# Side-chain choices for an antibody against an ArpU family regulator

The target is an ArpU family transcriptional regulator from Bacillales.

Target sequence: MVTDVKEKEIQETLIKELKDYRALKVKLENLKERREAGVIDPFPSLLNSDILDELKVKQIERGLKESLDPIERGIIELKYLNHREINDIEIFMSLGLKKGKYYAKKNEAIRRLSKALGII

Starting antibody Fv, with VH and VL each numbered sequentially: VH: QVQLVQSGAEVKKPGASVKVSCKGSGYTVLMPFTHWVRQAPGQRLEWIGEILRGADSRKYNQKFKGRVTLTVDISASTAYMELSSLRSEDTAVYYCAREKLFQILSPALMIWGQGTLVTVSS VL: DVVMTQSPLSLPVTPGEPASISCRSSQSIVDSDGNSYLNWYLQKPGQSPQLLIYGVSNRASGVPDRFSGSGSGTDFTLKISRVEAEDVGVYYCMQLTPDGSTFGQGTKVEIK

Predicted starting complex, target first:
Amino acid sequence: MVTDVKEKEIQETLIKELKDYRALKVKLENLKERREAGVIDPFPSLLNSDILDELKVKQIERGLKESLDPIERGIIELKYLNHREINDIEIFMSLGLKKGKYYAKKNEAIRRLSKALGII
Amino acid sequence: QVQLVQSGAEVKKPGASVKVSCKGSGYTVLMPFTHWVRQAPGQRLEWIGEILRGADSRKYNQKFKGRVTLTVDISASTAYMELSSLRSEDTAVYYCAREKLFQILSPALMIWGQGTLVTVSS
Amino acid sequence: DVVMTQSPLSLPVTPGEPASISCRSSQSIVDSDGNSYLNWYLQKPGQSPQLLIYGVSNRASGVPDRFSGSGSGTDFTLKISRVEAEDVGVYYCMQLTPDGSTFGQGTKVEIK
């Protein structure tokens, strides 16, 4: 019971970070444009959140590339990182997986990414 | 060398149908969407539609809705585009292409077939 | 029904000089996540299109640094800092949204 609640919270945290990753890339691109236009921040220490955002983006990308097998990566990319809303049934049919195997791979992908990102 | 191989050129009469095939080798997990694009002689590229491998998700350019059907034969690693009620203005080169998700959030048509000329004439 | 409008439609250039191609959408193509899915393709004579720029400003693998993309909202630009003879062909912008995709009319770049 307690373990099941904690696992759901970890999963929800990871999913939120994956969805927020899309917005973080836009934020970083906007900052790049400001710097190229000559907008200079006089207080570099006030940009620590931007440095952390850049690190988070890089760490998510590294985790996807290096901590997941190709099937696991495909699941996460199609489910959480695609601009289309693709349901689980469409995904496991696309991958040629049976339902049970799909959810096992999906859960393992979430666990591996959560570990890579220090959530667990 | 060529990663998507399309069926050969076709000549059709008005009112007929054509079914173009697109056989791909390679990994489908990272490129599960197939797109179809055509180009009439001297004209722009024109998007026809997309299909997710192995599912019913299909999007069509509204111009072709009702006349175009996209399918995938997973066992043959082959996508198909069928266009019905052909008219002379459907004369074009028809391309298939596979979408890749670059840097996770940037979809683009990375791999293209060689094109299939479909000629519609009486 | 997003219409992509390119200009110019024909662009004769002298080798070594810069070139600039504009692509304008009929409505904002900014997705709900703040991203714009705008790509540039080059179709060389007698060939299939090839990907040049993805996600507004990112060069595909093997694309020379002389190509750059920029823009936001409805206005996008492809620049070639120094045109070379191998750059001839038709350049297309393309938008991808969950509701469908569209191409611009193309810009034919040729050596004068």
């Amino acid at each position: 019971m307690v373990t099941d609640v904690k696992e759901k919270e970890i999963q929800e945290t990871l999913i939120k970070e994956l969805k927020d990753y899309r917005a973080l890339k836009v934020k970083l691109e906007n900052l790049k444009e400001r710097r190229e236009a000559g907008v200079i921040d006089p207080f570099p220490s006030l940009l620590n959140s931007d440095i952390l955002d850049e690190l988070k983006v890089k760490q998510i990308e590294r985790g996807l590339k290096e901590s997941l097998d190709p099937i696991e990566r495909g699941i996460i990319e199609l489910k959480y990182l695609n601009h289309r809303e693709i349901n689980d049934i469409e995904i496991f049919m696309s991958l040629g997986l049976k339902k049970g195997k799909y959810y096992a791979k999906k859960n393992e992908a979430i666990r591996r990414l959560s570990k890579a990102l220090g959530i667990i | 060398q060529v990663q998507l191989v399309q069926s050969g050129a076709e000549v059709k009469k008005p009112g007929a149908s054509v079914k173009v095939s697109c056989k791909g080798s390679g990994y489908t997990v990272l490129m599960p969407f197939t797109h179809w694009v055509r180009q009439a002689p001297g004209q722009r590229l024109e998007w026809i539609g997309e299909i997710l491998r192995g599912a019913d998700s299909r999007k069509y350019n509204q111009k072709f809705k009702g006349r175009v059907t996209l399918t995938v034969d997973i066992s043959a690693s082959t996508a198909y585009m069928e266009l019905s009620s052909l008219r002379s203005e459907d004369t074009a080169v028809y391309y298939c292409a596979r979408e890749k998700l670059f840097q996770i959030l940037s979809p683009a048509l990375m791999i293209w077939g060689q094109g299939t000329l479909v000629t519609v004439s009486s | 029904d997003v219409v992509m409008t390119q200009s110019p439609l024909s662009l004769p250039v002298t080798p070594g000089e810069p070139a600039s191609i504009s692509c304008r959408s009929s409505q904002s193509i900014v997705d709900s996540d703040g991203n714009s899915y705008l790509n540039w393709y080059l179709q060389k004579p007698g060939q299939s299109p090839q990907l040049l720029i993805y996600g507004v400003s990112n060069r595909a693998s093997g694309v020379p640094d002389r190509f750059s993309g920029s823009g936001s909202g409805t206005d996008f630009t492809l620049k070639i800092s120094r045109v070379e003879a191998e750059d001839v062909g038709v350049y297309y912008c393309m938008q991808l949204t969950p509701d469908g995709s569209t191409f611009g009319q193309g810009t034919k770049v040729e050596i004068k």

Every structure and binding effect here is inferred by computation, not measured.

## Variant 1

Q: VH Ile104 grazes target Tyr21 and Glu61, and VH Pro107 rests against target His83. Do I104V and P107S together leave predicted binding better or worse than at the start?

A: Better, and this becomes the parent sequence. The valine settles against Tyr21, and the serine hydrogen-bonds to His83, which proline's side chain cannot do. Either edit could be responsible.

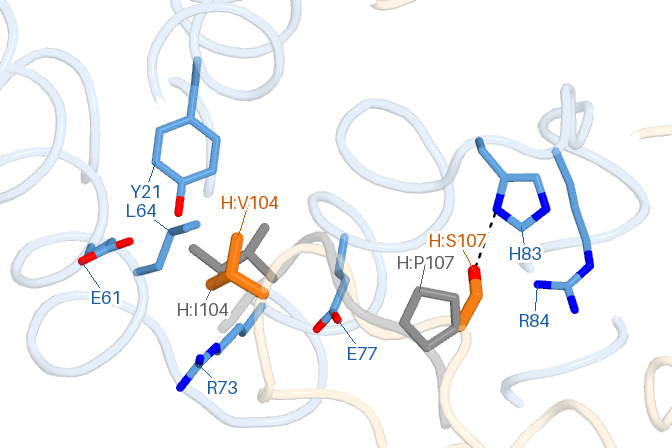
VH I104V and P107S near target Tyr21, Glu61 and His83, with old side chains gray, new ones orange and target residues blue. The close-ups each come from a single predicted structure, whose polar contacts are dashed; the text follows the consensus of the predictions, so the two can differ.

## Variant 2

Q: VH Phe102 lies against target Pro70 and Arg73, with backbone hydrogen bonds to Arg73 and Glu77. VH Val104 touches target Tyr21. Is binding preserved with F102G and V104I?

A: Preserved and improved, by prediction, so both carry forward. Glycine keeps only the Glu77 bond, while the restored isoleucine reaches target Tyr21, Glu61 and Leu64. A more flexible loop may seat the isoleucine better, though neither edit is tested alone.

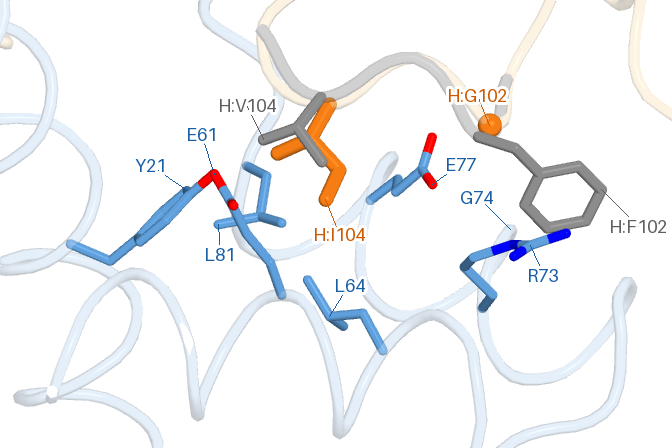
VH F102G and V104I among target Tyr21, Glu61, Leu64 and Glu77.

## Variant 3

Q: VL Asp33 forms a salt bridge with target Arg22. What does D33Y do to affinity?

A: It raises predicted affinity and joins the parent sequence. Tyrosine lies against target Lys19 and Arg22, VL Asp31 takes up a salt bridge to Arg22, and VL Asn35 bonds to that arginine's backbone. The ring probably covers the hydrocarbon stems of these basic residues while its neighbour pairs the charge.

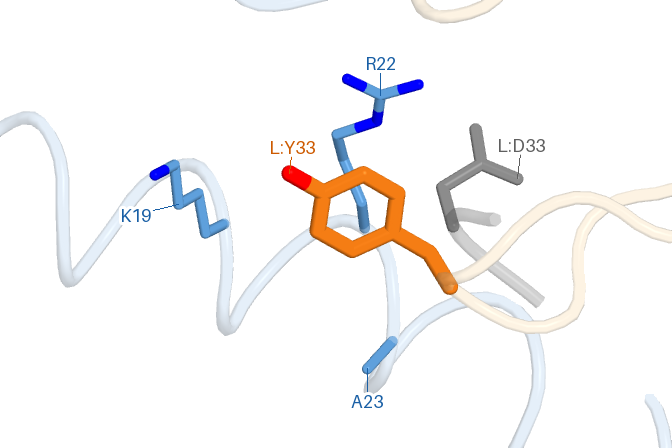
VL D33Y beside target Lys19, Arg22 and Ala23.

## Variant 4

Q: VL Asn35 hydrogen-bonds to the backbone of target Arg22 and touches Val26, while VL Thr97 skims target His83. Is predicted binding lower or higher after N35V and T97S?

A: Lower, so the parent sequence stands. Valine touches Arg22 without the hydrogen bond, and serine remains marginal at His83. Losing that bond may explain the drop, but T97S could contribute.

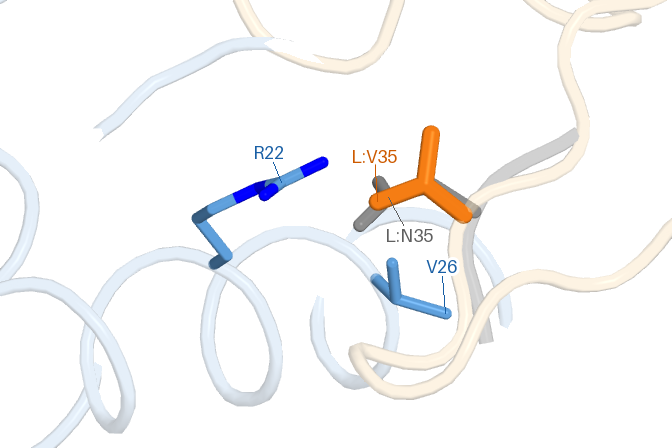
VL N35V with target Arg22 and Val26.

## Variant 5

Q: VL Tyr37 leans on target His83. Does Y37F weaken the interaction?

A: No, the modelled interaction is essentially unaffected, and the edit is not kept. Phenylalanine still meets His83, suggesting that the hydroxyl adds little.

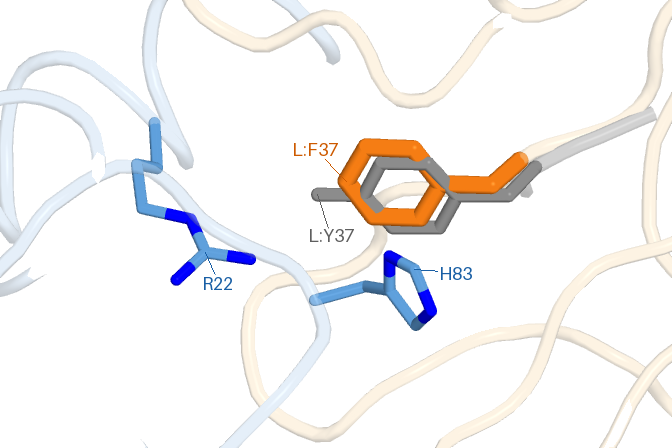
VL Y37F with target Arg22 and His83.

## Variant 6

Q: VH Phe33 sits against target Arg84 and Ile86, and VH Arg53 touches target Ser94 and bonds to its backbone. Do F33S and R53D leave predicted binding better or worse than the parent sequence's?

A: Far worse, and both are dropped. Serine hydrogen-bonds to Arg84, aspartate finds no lasting partner, and the antibody shifts, parting VH Leu105 from target Tyr21 and Lys25. Losing the ring, the Ser94 bond or both may unseat it.

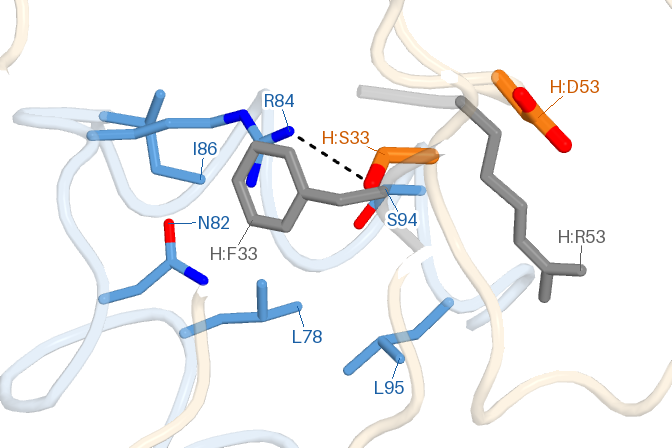
VH F33S and R53D near target Arg84, Ile86 and Ser94.

## Variant 7

Q: VH Leu52 touches target Ser94, and VH Ser57 hydrogen-bonds to target Glu90. Is binding preserved in the L52H, S57N variant?

A: No, predicted binding is reduced, and neither is kept. Histidine touches both target residues and bonds to Ser94, while asparagine maintains a bond to Glu90. These contacts do not explain the decline.

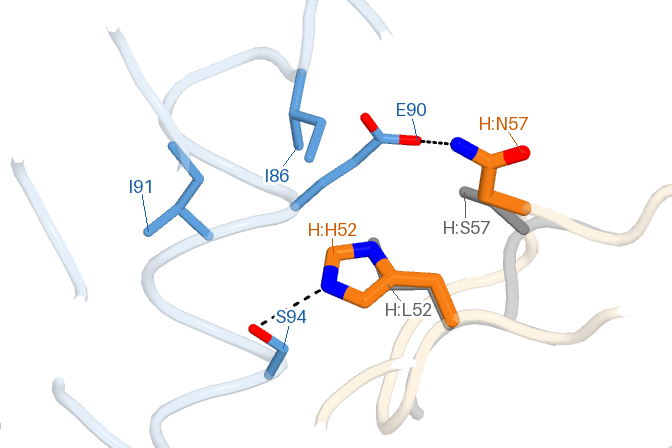
VH L52H and S57N beside target Glu90 and Ser94.

## Variant 8

Q: VL Tyr33 covers target Lys19 and Arg22, and VL Tyr37 meets target His83. What do Y33D and Y37F do to affinity?

A: They lower computed affinity and are set aside. Aspartate touches only Lys19, while phenylalanine contacts target Arg22, Asn82 and His83. Since Y37F alone is about neutral, losing VL Tyr33 is the likelier cause.

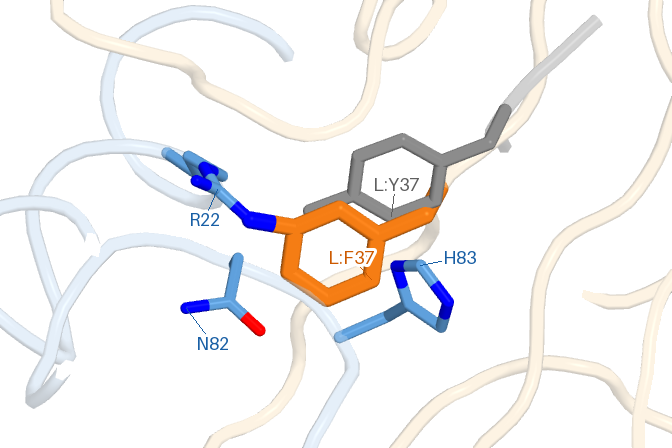
VL Y37F among target Arg22, Asn82 and His83.

## Variant 9

Q: VH Phe33 contacts target Arg84 and Ile86, and VL Pro98 rests on target His83. Is binding lower or higher after F33Q and P98Q?

A: Lower, by prediction, so neither carries forward. VH Gln33 hydrogen-bonds to target Asn82 and Arg84, and VL Gln98 to the backbone of target Glu85. However, VH Glu99 loses its salt bridge to Arg84, a cost the new bonds may not repay.

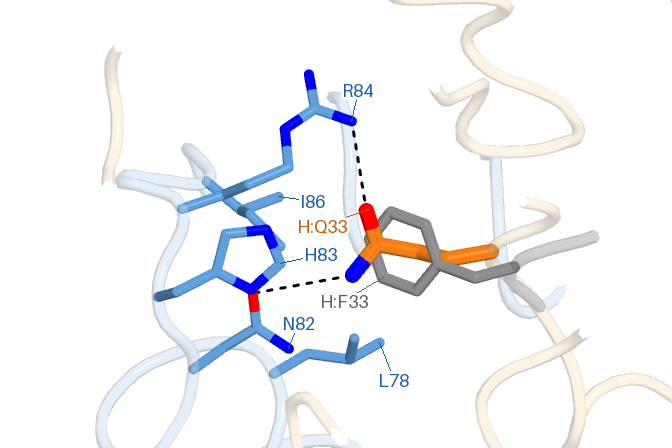
VH F33Q near target Asn82, Arg84 and Ile86.

## Variant 10

Q: Does VH F33I, replacing the ring that meets target Arg84 and Ile86, weaken the interaction?

A: No, the predicted interaction is about equal, and the parent sequence stays. Isoleucine still touches Arg84, and VH His35 gains a hydrogen bond to it. Nonpolar bulk may suffice here without an aromatic ring.

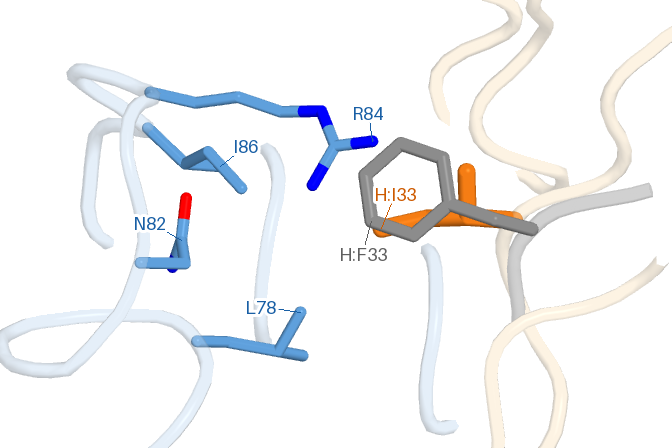
VH F33I with target Leu78, Arg84 and Ile86.

## Variant 11

Q: VH Gly102 bonds through its backbone to target Glu77. VL Asn35 bonds to target Arg22's backbone and touches Val26. Do G102F and N35I leave expected binding better or worse?

A: Far worse, and both are discarded. Phenylalanine only brushes target Glu77 and Leu81, and VH Ile104 loses target Leu64. VL Ile35 touches Arg22 and Val26 without a hydrogen bond. A poorly seated VH loop and the missing bonds may share the blame.

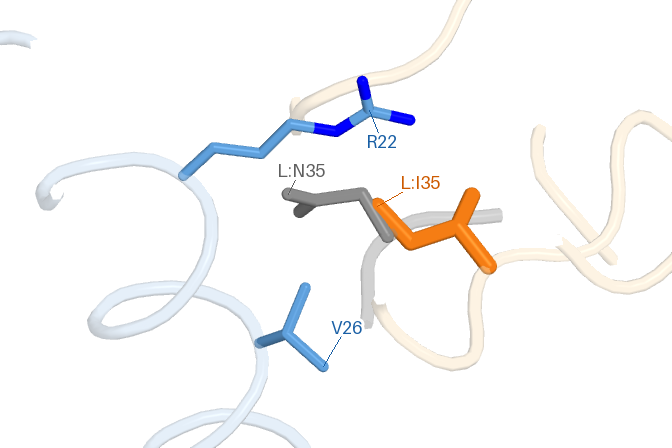
VL N35I beside target Arg22 and Val26.

## Variant 12

Q: VH Gly54 makes only glancing contact with target Met93 and Ser94. Is binding preserved in the G54Y variant?

A: No, predicted binding is greatly reduced, so glycine stays. Tyrosine reaches Met93, but VH Ala55 leaves target Glu90. That exchange hardly explains so large a loss; perhaps the loop needs backbone angles that favor glycine.

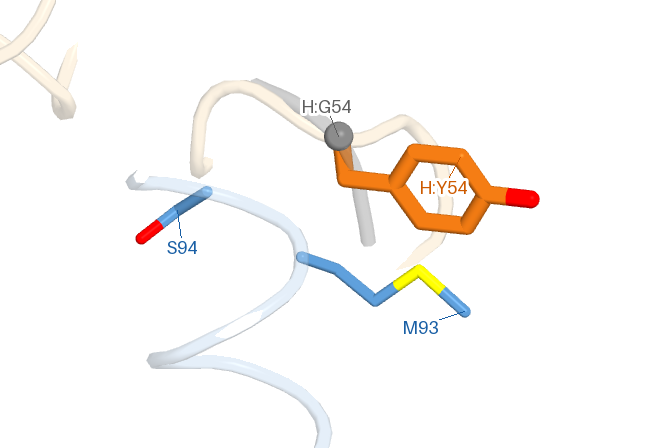
VH G54Y next to target Met93 and Ser94.

## Variant 13

Q: VL Asn35 engages target Val26 and the Arg22 backbone, while VL Pro98 meets target His83. What do N35D and P98G do to affinity?

A: They lower modelled affinity sharply and are not kept. Aspartate forms a salt bridge with Arg22, but glycine makes no stable contact, and VL Ser57 loses its bond to target Glu29. The lost contacts, or a loop loosened without proline, may outweigh the new charge pair.

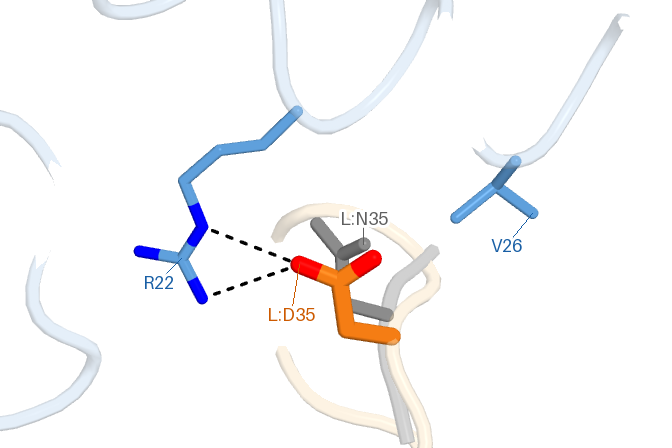
VL N35D with target Arg22 and Val26.

## Variant 14

Q: VH Ser57 bonds to target Glu90, and VL Asn35 contacts target Arg22 and Val26. Is predicted binding lower or higher after VH S57R and VL N35G?

A: Neither; it is essentially the same, and the parent sequence stands. Arginine forms a salt bridge with Glu90, touches target Ile86 and bonds to target Glu85's backbone, while glycine scarcely reaches Val26. A gain may offset a loss, or both edits may matter little.

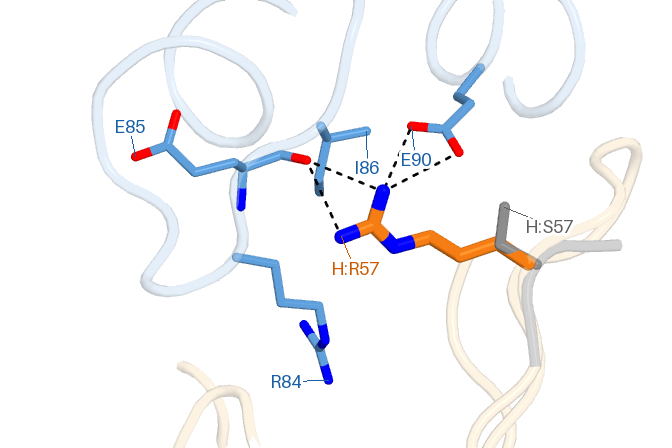
VH S57R near target Glu85, Ile86 and Glu90.

## Variant 15

Q: VH Phe33 touches target Arg84 and Ile86, and VH Leu105 nestles among target Tyr21, Arg22, Lys25 and Leu81. Do F33Y and L105R weaken the interaction?

A: Yes, the predicted interaction weakens greatly, and both are dropped. Tyrosine keeps the Arg84 contact and bonds to target Asn82. The new arginine merely skirts target Lys25, Val26 and Glu29, and VH Gly102 loses its bond to target Glu77. A positive charge probably suits leucine's partly basic niche poorly, though the edits are not separated.

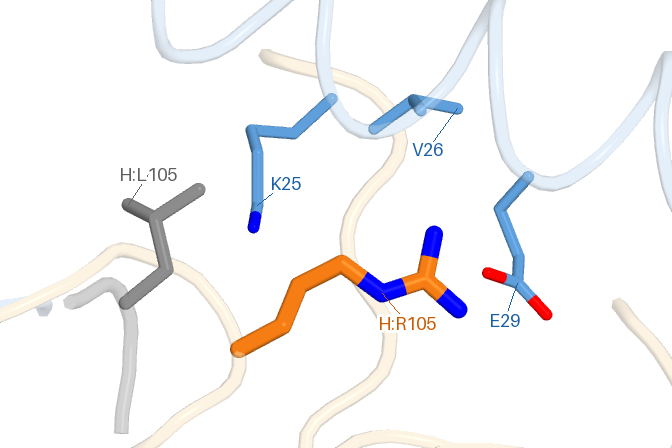
VH L105R near target Lys25, Val26 and Glu29, with the old binder laid onto the new pose.

## The best design and what the target favors

Variant 3 is the best, with far better predicted binding than the start. It carries VH F102G, VH P107S and VL D33Y; VH position 104 is isoleucine again.

Final sequence: VH: QVQLVQSGAEVKKPGASVKVSCKGSGYTVLMPFTHWVRQAPGQRLEWIGEILRGADSRKYNQKFKGRVTLTVDISASTAYMELSSLRSEDTAVYYCAREKLGQILSSALMIWGQGTLVTVSS VL: DVVMTQSPLSLPVTPGEPASISCRSSQSIVDSYGNSYLNWYLQKPGQSPQLLIYGVSNRASGVPDRFSGSGSGTDFTLKISRVEAEDVGVYYCMQLTPDGSTFGQGTKVEIK

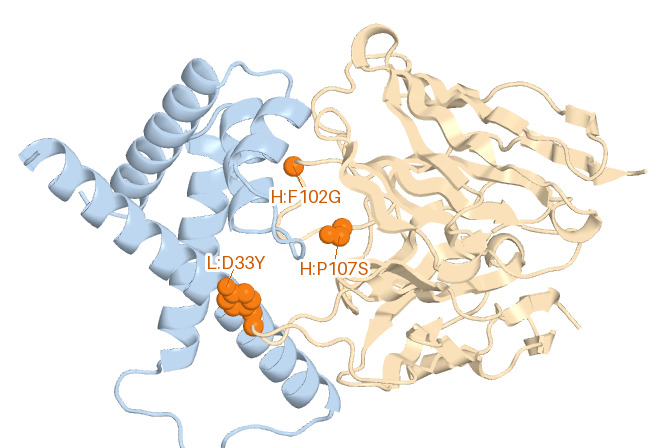
The final complex, with the target pale blue, the binder pale orange and side chains that differ from the start as orange spheres.

The predictions most directly favor tyrosine at VL 33, against target Lys19 and Arg22, with VL Asp31 pairing the charge. From combined edits, they favor a VH loop with flexible Gly102 at target Glu77, hydrophobic Ile104 and Leu105 around target Tyr21, and small, polar Ser107 at target His83.

Target Arg84 is met by acidic VH Glu50 and Glu99 and appears to prefer nonpolar bulk, phenylalanine or isoleucine, at VH 33. At VL 37, tyrosine and phenylalanine serve about equally.

The predictions argue against tyrosine in place of VH Gly54. Less certainly, because the edits come in pairs, they discourage polar residues at VH 33, arginine at VH 105, and the tested replacements of VH Leu52, VH Arg53 and VL Pro98. Asparagine remains the safest choice at VL 35. An added hydrogen bond or salt bridge does not by itself ensure better predicted binding.